Biochemist: The target is a LytTR family transcriptional regulator DNA-binding domain-containing protein from Levilactobacillus brevis: MLNLSERQAVTMHVTFNLKASFIPPFITINAPAETPELQHLATNISQLTNSQLIAGISPRGTRELVPVNQIIRIHTDAKHVVMETKATSYTLTQRIYQLKQLLPSDLFLQLSSGELGTV

The starting design is a 94-residue minibinder: NEEEAEKKLIAFLEKAEKARKNGEKSVTGEILLDDIKFDIEITFDKDPKDGEFAKEVIITADDVSIEIGMPLSKQKIFEIFFELLEFEKKEAAQ

Folding the sequences together gives this model.
Amino acid sequence: MLNLSERQAVTMHVTFNLKASFIPPFITINAPAETPELQHLATNISQLTNSQLIAGISPRGTRELVPVNQIIRIHTDAKHVVMETKATSYTLTQRIYQLKQLLPSDLFLQLSSGELGTV
Amino acid sequence: NEEEAEKKLIAFLEKAEKARKNGEKSVTGEILLDDIKFDIEITFDKDPKDGEFAKEVIITADDVSIEIGMPLSKQKIFEIFFELLEFEKKEAAQ
Repeated sequence: MLNLSERQAVTMHVTFNLKASFIPPFITINAPAETPELQHLATNISQLTNSQLIAGISPRGTRELVPVNQIIRIHTDAKHVVMETKATSYTLTQRIYQLKQLLPSDLFLQLSSGELGTV
Repeated sequence: NEEEAEKKLIAFLEKAEKARKNGEKSVTGEILLDDIKFDIEITFDKDPKDGEFAKEVIITADDVSIEIGMPLSKQKIFEIFFELLEFEKKEAAQ
């Protein structure tokens, strides 16, 4: 007699990985620990794929590395500089003029004093 | 040794090219080098005039995996594999 397997409130636990792995382009490295050797591997892979990364703060407050070719635009929102991608928006710590110097000049144009757009 | 790894990877990439020409969506393979097993999955780009050989690759060795979603040539996949191989060799030496 099946005691409770079908009636047990098997709460279906759905976990979403909201990583950039769902939206190209992306690089994901999965490992049991973040070691200096793994960081070196990640740097080498980034260089091989010609991917420049920028750090942003996600809506969940996590610091994430985002490939610059995912960026749709960067704009100011009162006190913050916001980087928009198809997946989500990130808060940046740099100011617009700093980002203009850091980002590939052939991929971004300044559209106004507070906005960079992709070419 | 590097020559053995190169031969095995080239053989897999030739298998992958045949699978792509046959209209398959992806190909998987296993490469064993010095007791390290590498699992490779390549997902092909379906728009060849606008794309590269692959749109995604996953390479796994031990408990490390690299998943890359972007247009990738066979040459780039070759280079990525060797970066993981070098990483694994350094870990085994420790």

How does it sit?

Structural biologist: Every structure and binding outcome here is computed rather than measured. The binder's fourth strand pairs with a target strand, with Ser65, Glu67 and Gly69 making backbone hydrogen bonds to target Asn30, Thr28 and Phe26. Its second helix lies along the target helix bearing Leu41, Ile45 and Leu48. This design is our reference until a variant beats it.

Biochemist: Can Gly69→Leu with Phe87→Glu out-bind the reference?

Structural biologist: No, it is predicted to fall far short. No reliable pose emerges, but leucine may crowd the strand pairing, and glutamate would put a negative charge by target Glu37, Leu38 and Leu41, where the ring packs.

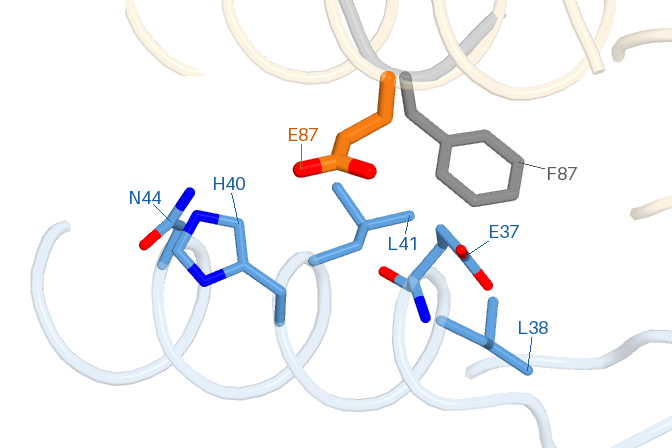
Phe87→Glu overlaid on the reference pose, old side chain gray and new orange, with target Glu37, Leu38 and Leu41 in blue. Each close-up shows one of several predicted models, with close polar atoms joined by dashes; the text counts only contacts that most of the models share.

Biochemist: True or false: Ile80→Met with Glu83→Ala binds less tightly.

Structural biologist: True, as modelled. On the second helix, Met80 keeps target Ile45 and adds Thr49, but Ala83 gives up glutamate's hydrogen bond to target Asn44 and most of its packing, which may be the cost.

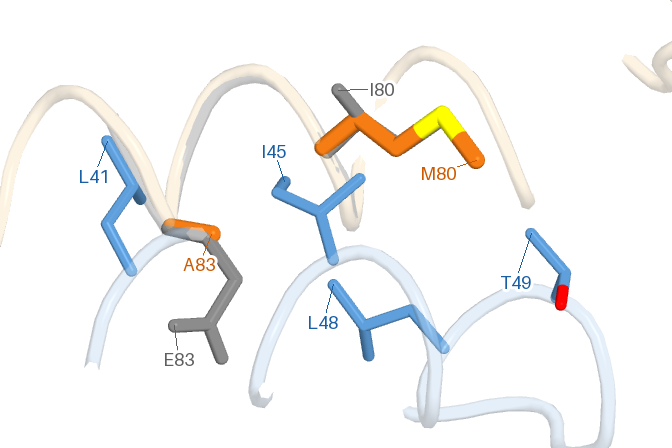
Ile80→Met and Glu83→Ala with target Leu41, Ile45, Leu48 and Thr49.

Biochemist: Does Ser65→Gln with Phe87→Val hurt or help?

Structural biologist: Neither, by prediction. Gln65 preserves the bonds to target Asn30. Val87 keeps only target Leu41, but binder Val64 picks up target Leu38, perhaps compensating.

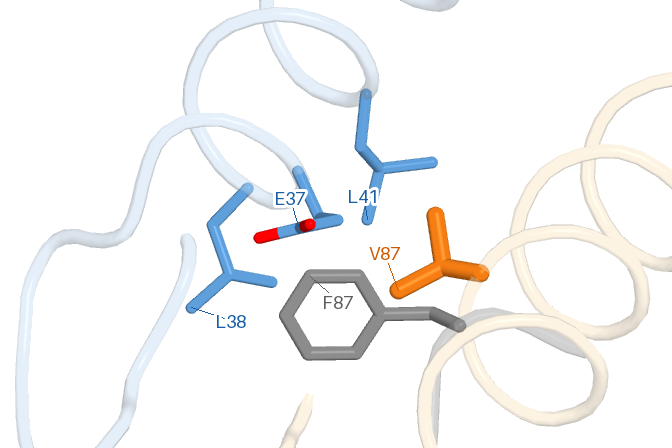
Phe87→Val with target Glu37, Leu38 and Leu41.

Biochemist: Is the Asp63→Asn, Ile66→Leu variant a stronger binder?

Structural biologist: No, it is expected to bind about as well. Loop residue 63 eases off target Pro32. Leu66 loses target Leu41 but still covers Ile29 and Ile45, so a similarly sized hydrophobic side chain seems acceptable.

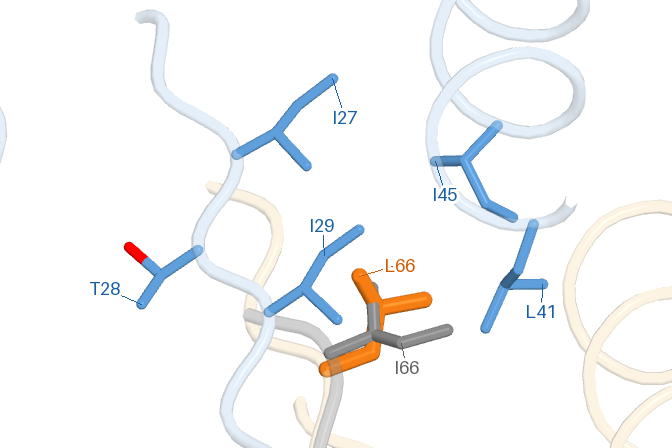
Ile66→Leu with target Ile29, Leu41 and Ile45.

Biochemist: Predict what Ser65→Ala with Ile80→Lys does to engagement.

Structural biologist: Much weaker engagement is predicted, with no trustworthy pose. Alanine cannot make serine's side-chain bond to target Asn30, and lysine would bring charge against hydrophobic target Ile45.

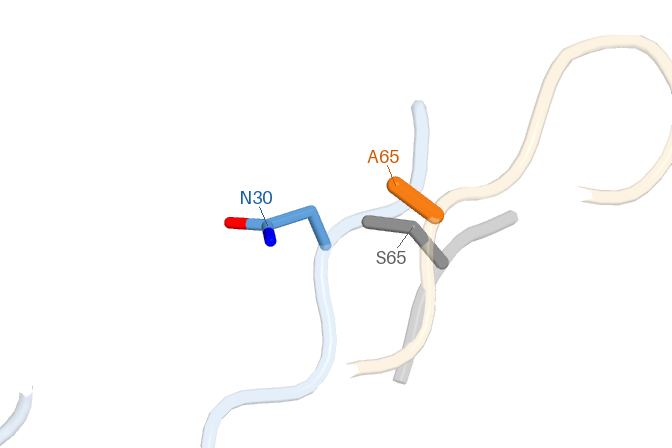
Ser65→Ala overlaid on the reference pose, with target Asn30.

Biochemist: Can Glu56→Ile with Ile66→Val beat the reference?

Structural biologist: No, its computed binding falls short, and its placement is uncertain. Glu56, on the third strand, only grazes target Phe26 in the reference. Valine may be too short to replace isoleucine against target Ile29, Leu41 and Ile45.

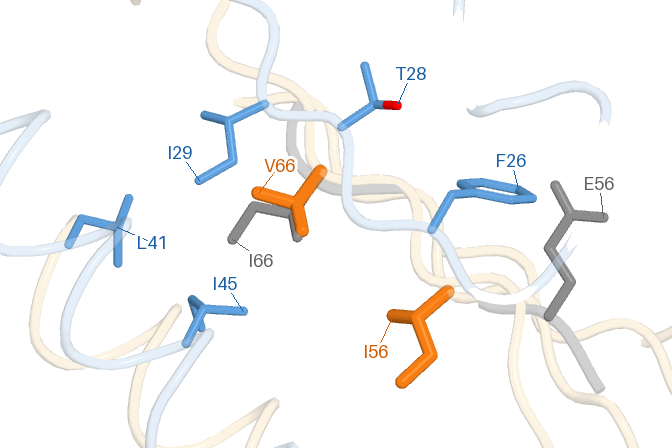
Glu56→Ile and Ile66→Val overlaid on the reference pose, with target Phe26, Ile29 and Ile45.

Biochemist: True or false: Lys76→Val with Phe87→Tyr loosens binding.

Structural biologist: False; predicted binding tightens, and this becomes the reference. Tyr87 keeps the ring's contacts with target Glu37, Leu38 and Leu41, while Val76 loses lysine's bond to the target Leu48 backbone. Neither obviously explains the gain, but the binder's first helix now engages, Glu6 with target Thr93 and Ile10 with target Gln98.

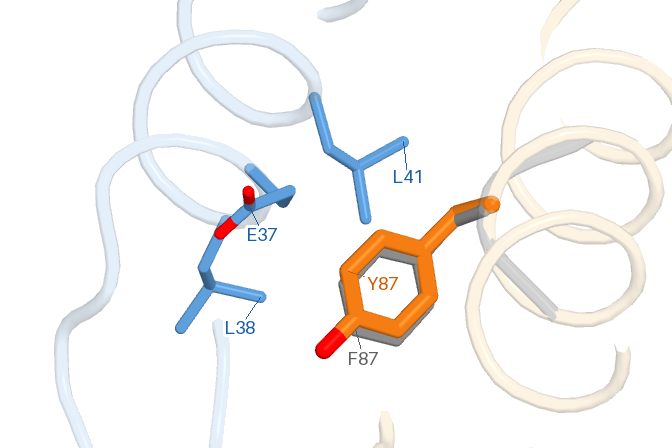
Phe87→Tyr with target Glu37, Leu38 and Leu41.

Biochemist: Do Glu6→Gln, Glu14→Asn and Gln75→Leu together hurt or help?

Structural biologist: They help in the prediction, and all carry forward. Gln6 keeps target Thr93 and adds Gln94, while position 14 still only brushes target Gln101. On the second helix, Leu75 trades a bond to the target Leu53 backbone for light contact with target Leu53, Ile54, Val68, Leu102 and Leu103, a greasy patch that plausibly suits leucine.

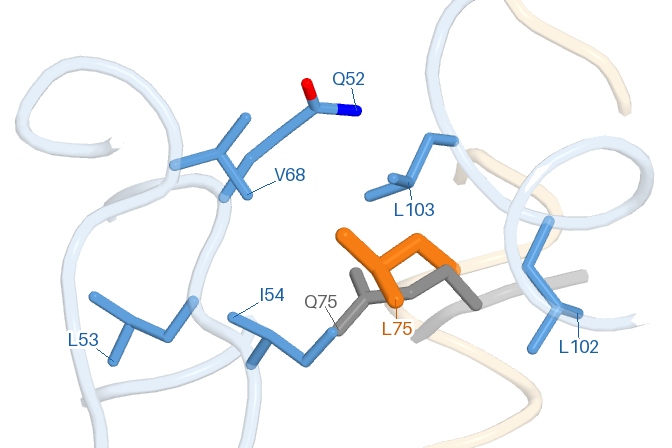
Gln75→Leu with target Leu53, Ile54, Val68, Leu102 and Leu103.

Biochemist: Does Ile68→Tyr with Leu72→Val make a stronger binder?

Structural biologist: No, a far weaker one as modelled. Loop position 72 has no lasting contact either way. Tyr68 keeps target Ile27 but leaves Thr49 for Ile45 and Leu48, both of which binder Ile80 loses. The ring may be displacing the helix.

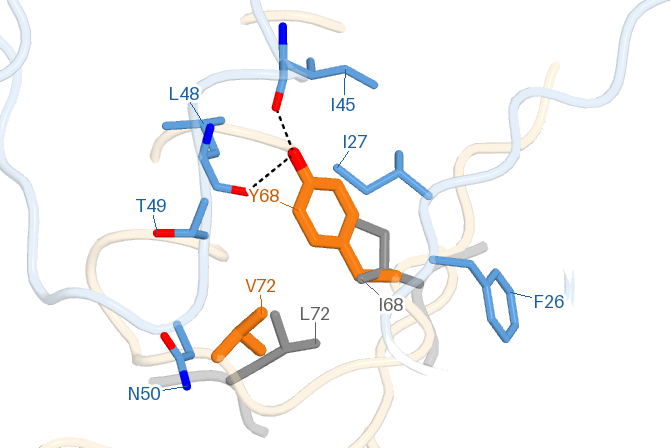
Ile68→Tyr and Leu72→Val with target Ile27, Ile45, Leu48 and Thr49.

Biochemist: What should Glu2→Thr, Gln6→Lys and Leu72→Tyr do to engagement?

Structural biologist: The prediction is far weaker engagement. Thr2 loses glutamate's hydrogen bond and packing with target Thr93, and Lys6 holds that residue but drops target Gln94. Tyr72 gains target Ile27 and Thr49, yet binder Ile68 loses Thr49, suggesting competition for space.

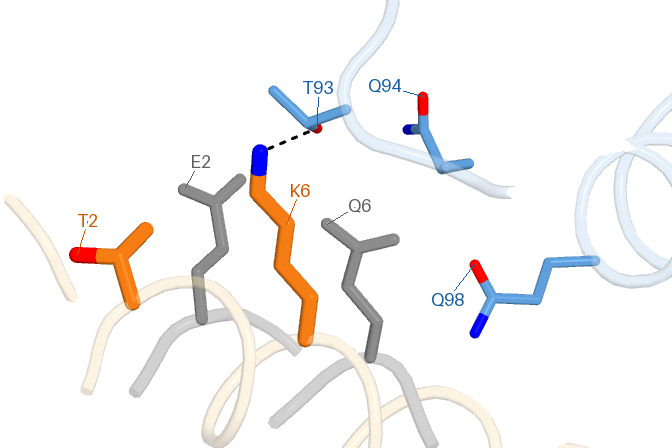
Glu2→Thr and Gln6→Lys with target Thr93, Gln94 and Gln98.

Biochemist: Can Gln6→His with Ile68→Glu out-bind the reference?

Structural biologist: No, predicted binding falls far short, without a dependable pose. Glutamate would probably bury a charge against target Ile27, and histidine may disturb the contacts with target Thr93 and Gln94.

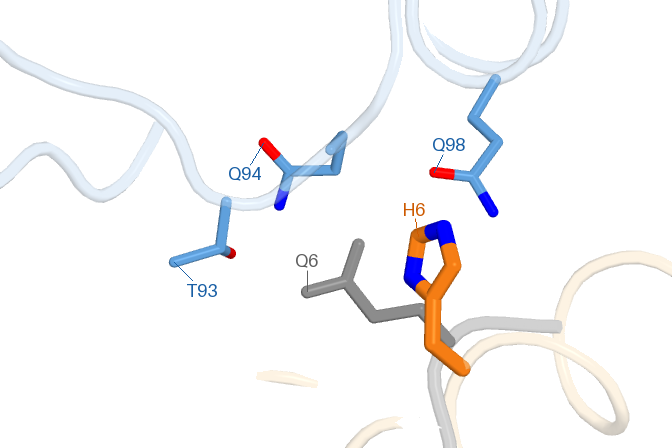
Gln6→His overlaid on the reference pose, with target Thr93, Gln94 and Gln98.

Biochemist: True or false: Ile66→His with Ile80→Val binds less tightly.

Structural biologist: True, by a wide computed margin, and the pose is unresolved. Both isoleucines rest on target Ile45 in the reference, and a polar ring and a shorter side chain presumably cover it poorly.

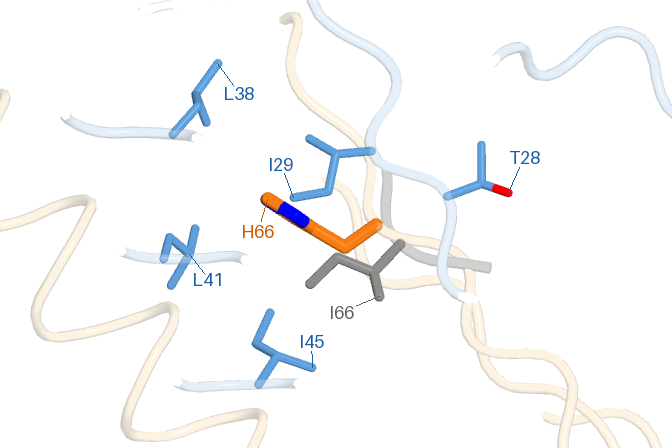
Ile66→His with target Ile29, Leu41 and Ile45.

Biochemist: Does Met70→Lys with Glu79→Leu hurt or help?

Structural biologist: It hurts predicted binding. In the loop, Lys70 gains hydrogen bonds to target Thr49 and Asn50 but loses Ile27. On the helix, Leu79 keeps only target Leu48, giving up Ile54, a bond to the Ala55 backbone and a salt bridge with Arg63.

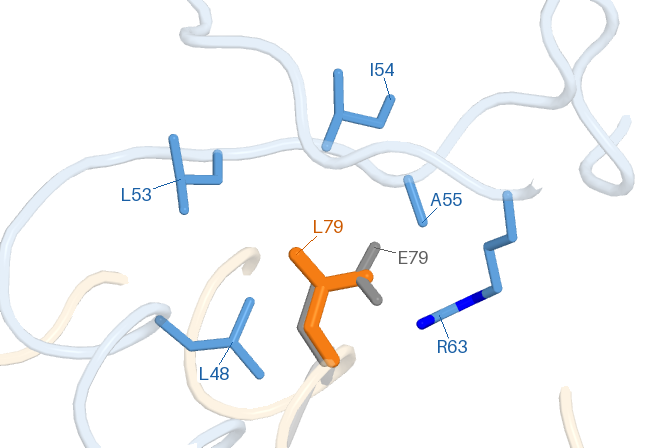
Glu79→Leu with target Leu48, Ile54, Ala55 and Arg63.

Biochemist: Is a variant with Ala5→Asn, Met70→Lys and Glu79→Ala stronger?

Structural biologist: No, it is modelled as weaker. Position 5, on the first helix, stays off the target, Lys70 behaves as before, and Ala79 loses what Leu79 does. Since both variants change 70 and 79, I cannot separate their effects.

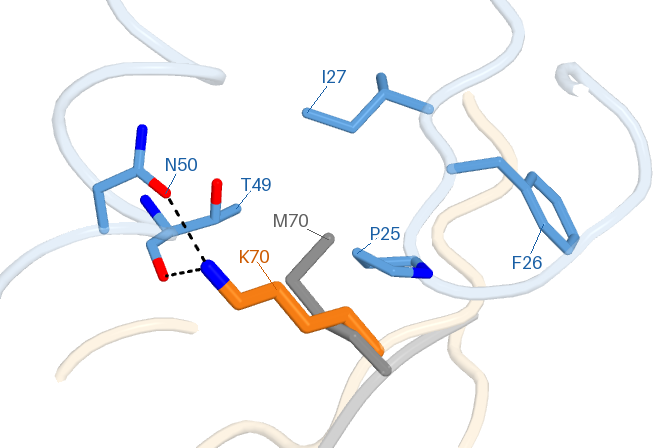
Met70→Lys with target Pro25, Ile27, Thr49 and Asn50.

Biochemist: Predict the consequence of Leu72→Asn with Leu75→Ser.

Structural biologist: Much weaker engagement is expected. Asn72 merely skims target Gln52, and Ser75 retains only Leu102 of the target's greasy patch, which a small polar group probably suits badly. Binder Ile66, Glu67 and Ile68 also lose packing.

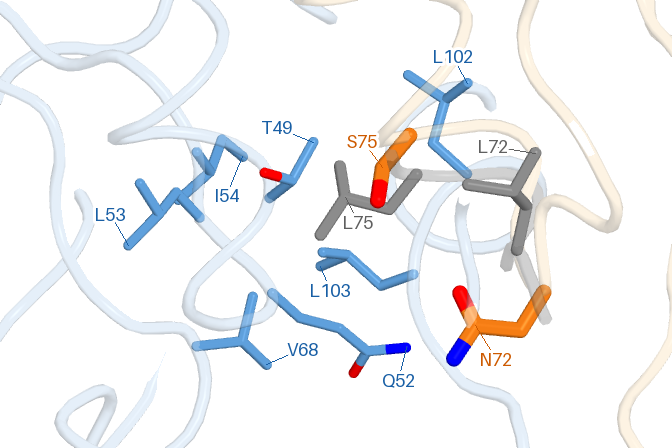
Leu72→Asn and Leu75→Ser with target Gln52, Ile54 and Leu102.

Biochemist: Can Ser65→Thr with Val76→Gln beat the reference?

Structural biologist: Yes, it is predicted to, and it becomes the reference. Thr65 keeps only the backbone pairing with target Asn30. Where valine just brushes target Leu48, Gln76 bonds to the target backbone at Leu48, Thr49 and Ser51, and to Gln52. Its amide may be capping the end of that helix.

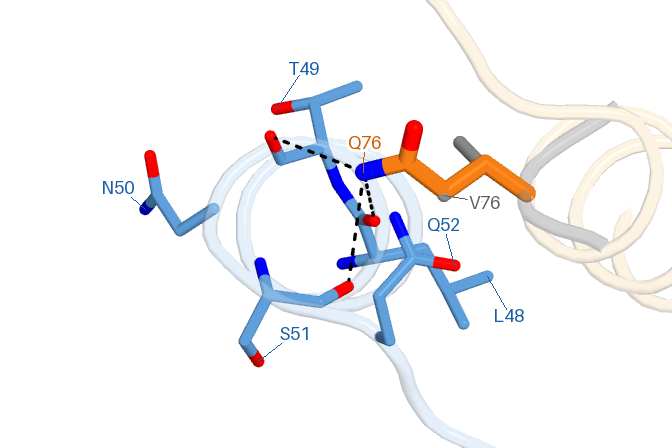
Val76→Gln with target Leu48, Thr49, Ser51 and Gln52.

Biochemist: True or false: Ser73→Thr with Ile80→Trp weakens binding.

Structural biologist: True, in the model. Loop residue 73 keeps its bond to target Gln52 and adds packing, but Trp80 meets target Ile45 instead of Leu48. Binder Gln76 loses its bonds to target Thr49 and Ser51, perhaps because the bulky ring shifts the helix.

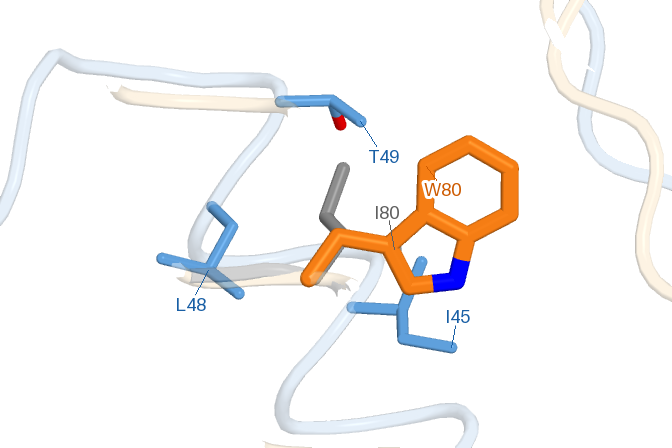
Ile80→Trp with target Ile45, Leu48 and Thr49.

Biochemist: Which design comes out best?

Structural biologist: The one carrying Glu6→Gln, Glu14→Asn, Ser65→Thr, Gln75→Leu, Lys76→Gln and Phe87→Tyr, predicted to bind far better than the start: NEEEAQKKLIAFLNKAEKARKNGEKSVTGEILLDDIKFDIEITFDKDPKDGEFAKEVIITADDVTIEIGMPLSKLQIFEIFFELLEYEKKEAAQ

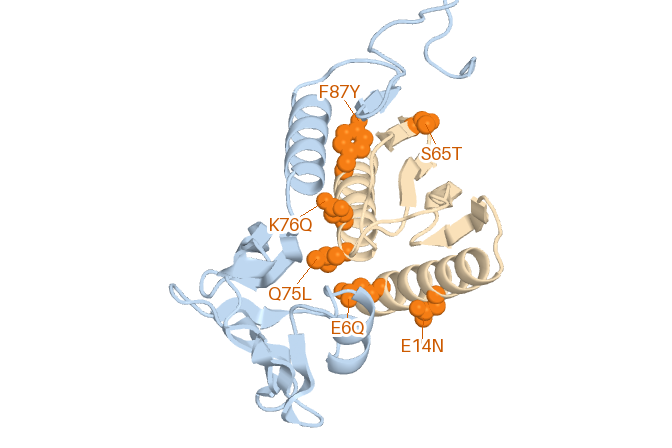
The final complex, target pale blue and binder pale orange, with side chains that differ from the start as orange spheres.

Biochemist: So what does this target want from a binder?

Structural biologist: The substitutions come in groups, so individual preferences are inferences. The predictions favor a paired strand from binder position 65 to Gly69, with isoleucine or leucine at 66, Ile68, Met70 and Ile80 covering the target's hydrophobic face around Ile27, Ile45 and Leu48. They favor leucine at 75 against target Ile54 and Leu102, and an uncharged packing residue such as tyrosine at 87.

Around that core they favor polar partners: Glu2 and Gln6 for target Thr93, Gln76 for the target helix's end, and Glu79 and Glu83 for target Arg63 and Asn44. They argue against charge at 68, 70, 80 or 87, large rings at 68 or 80, bulk at 69, and smaller or polar side chains at 66 and 75.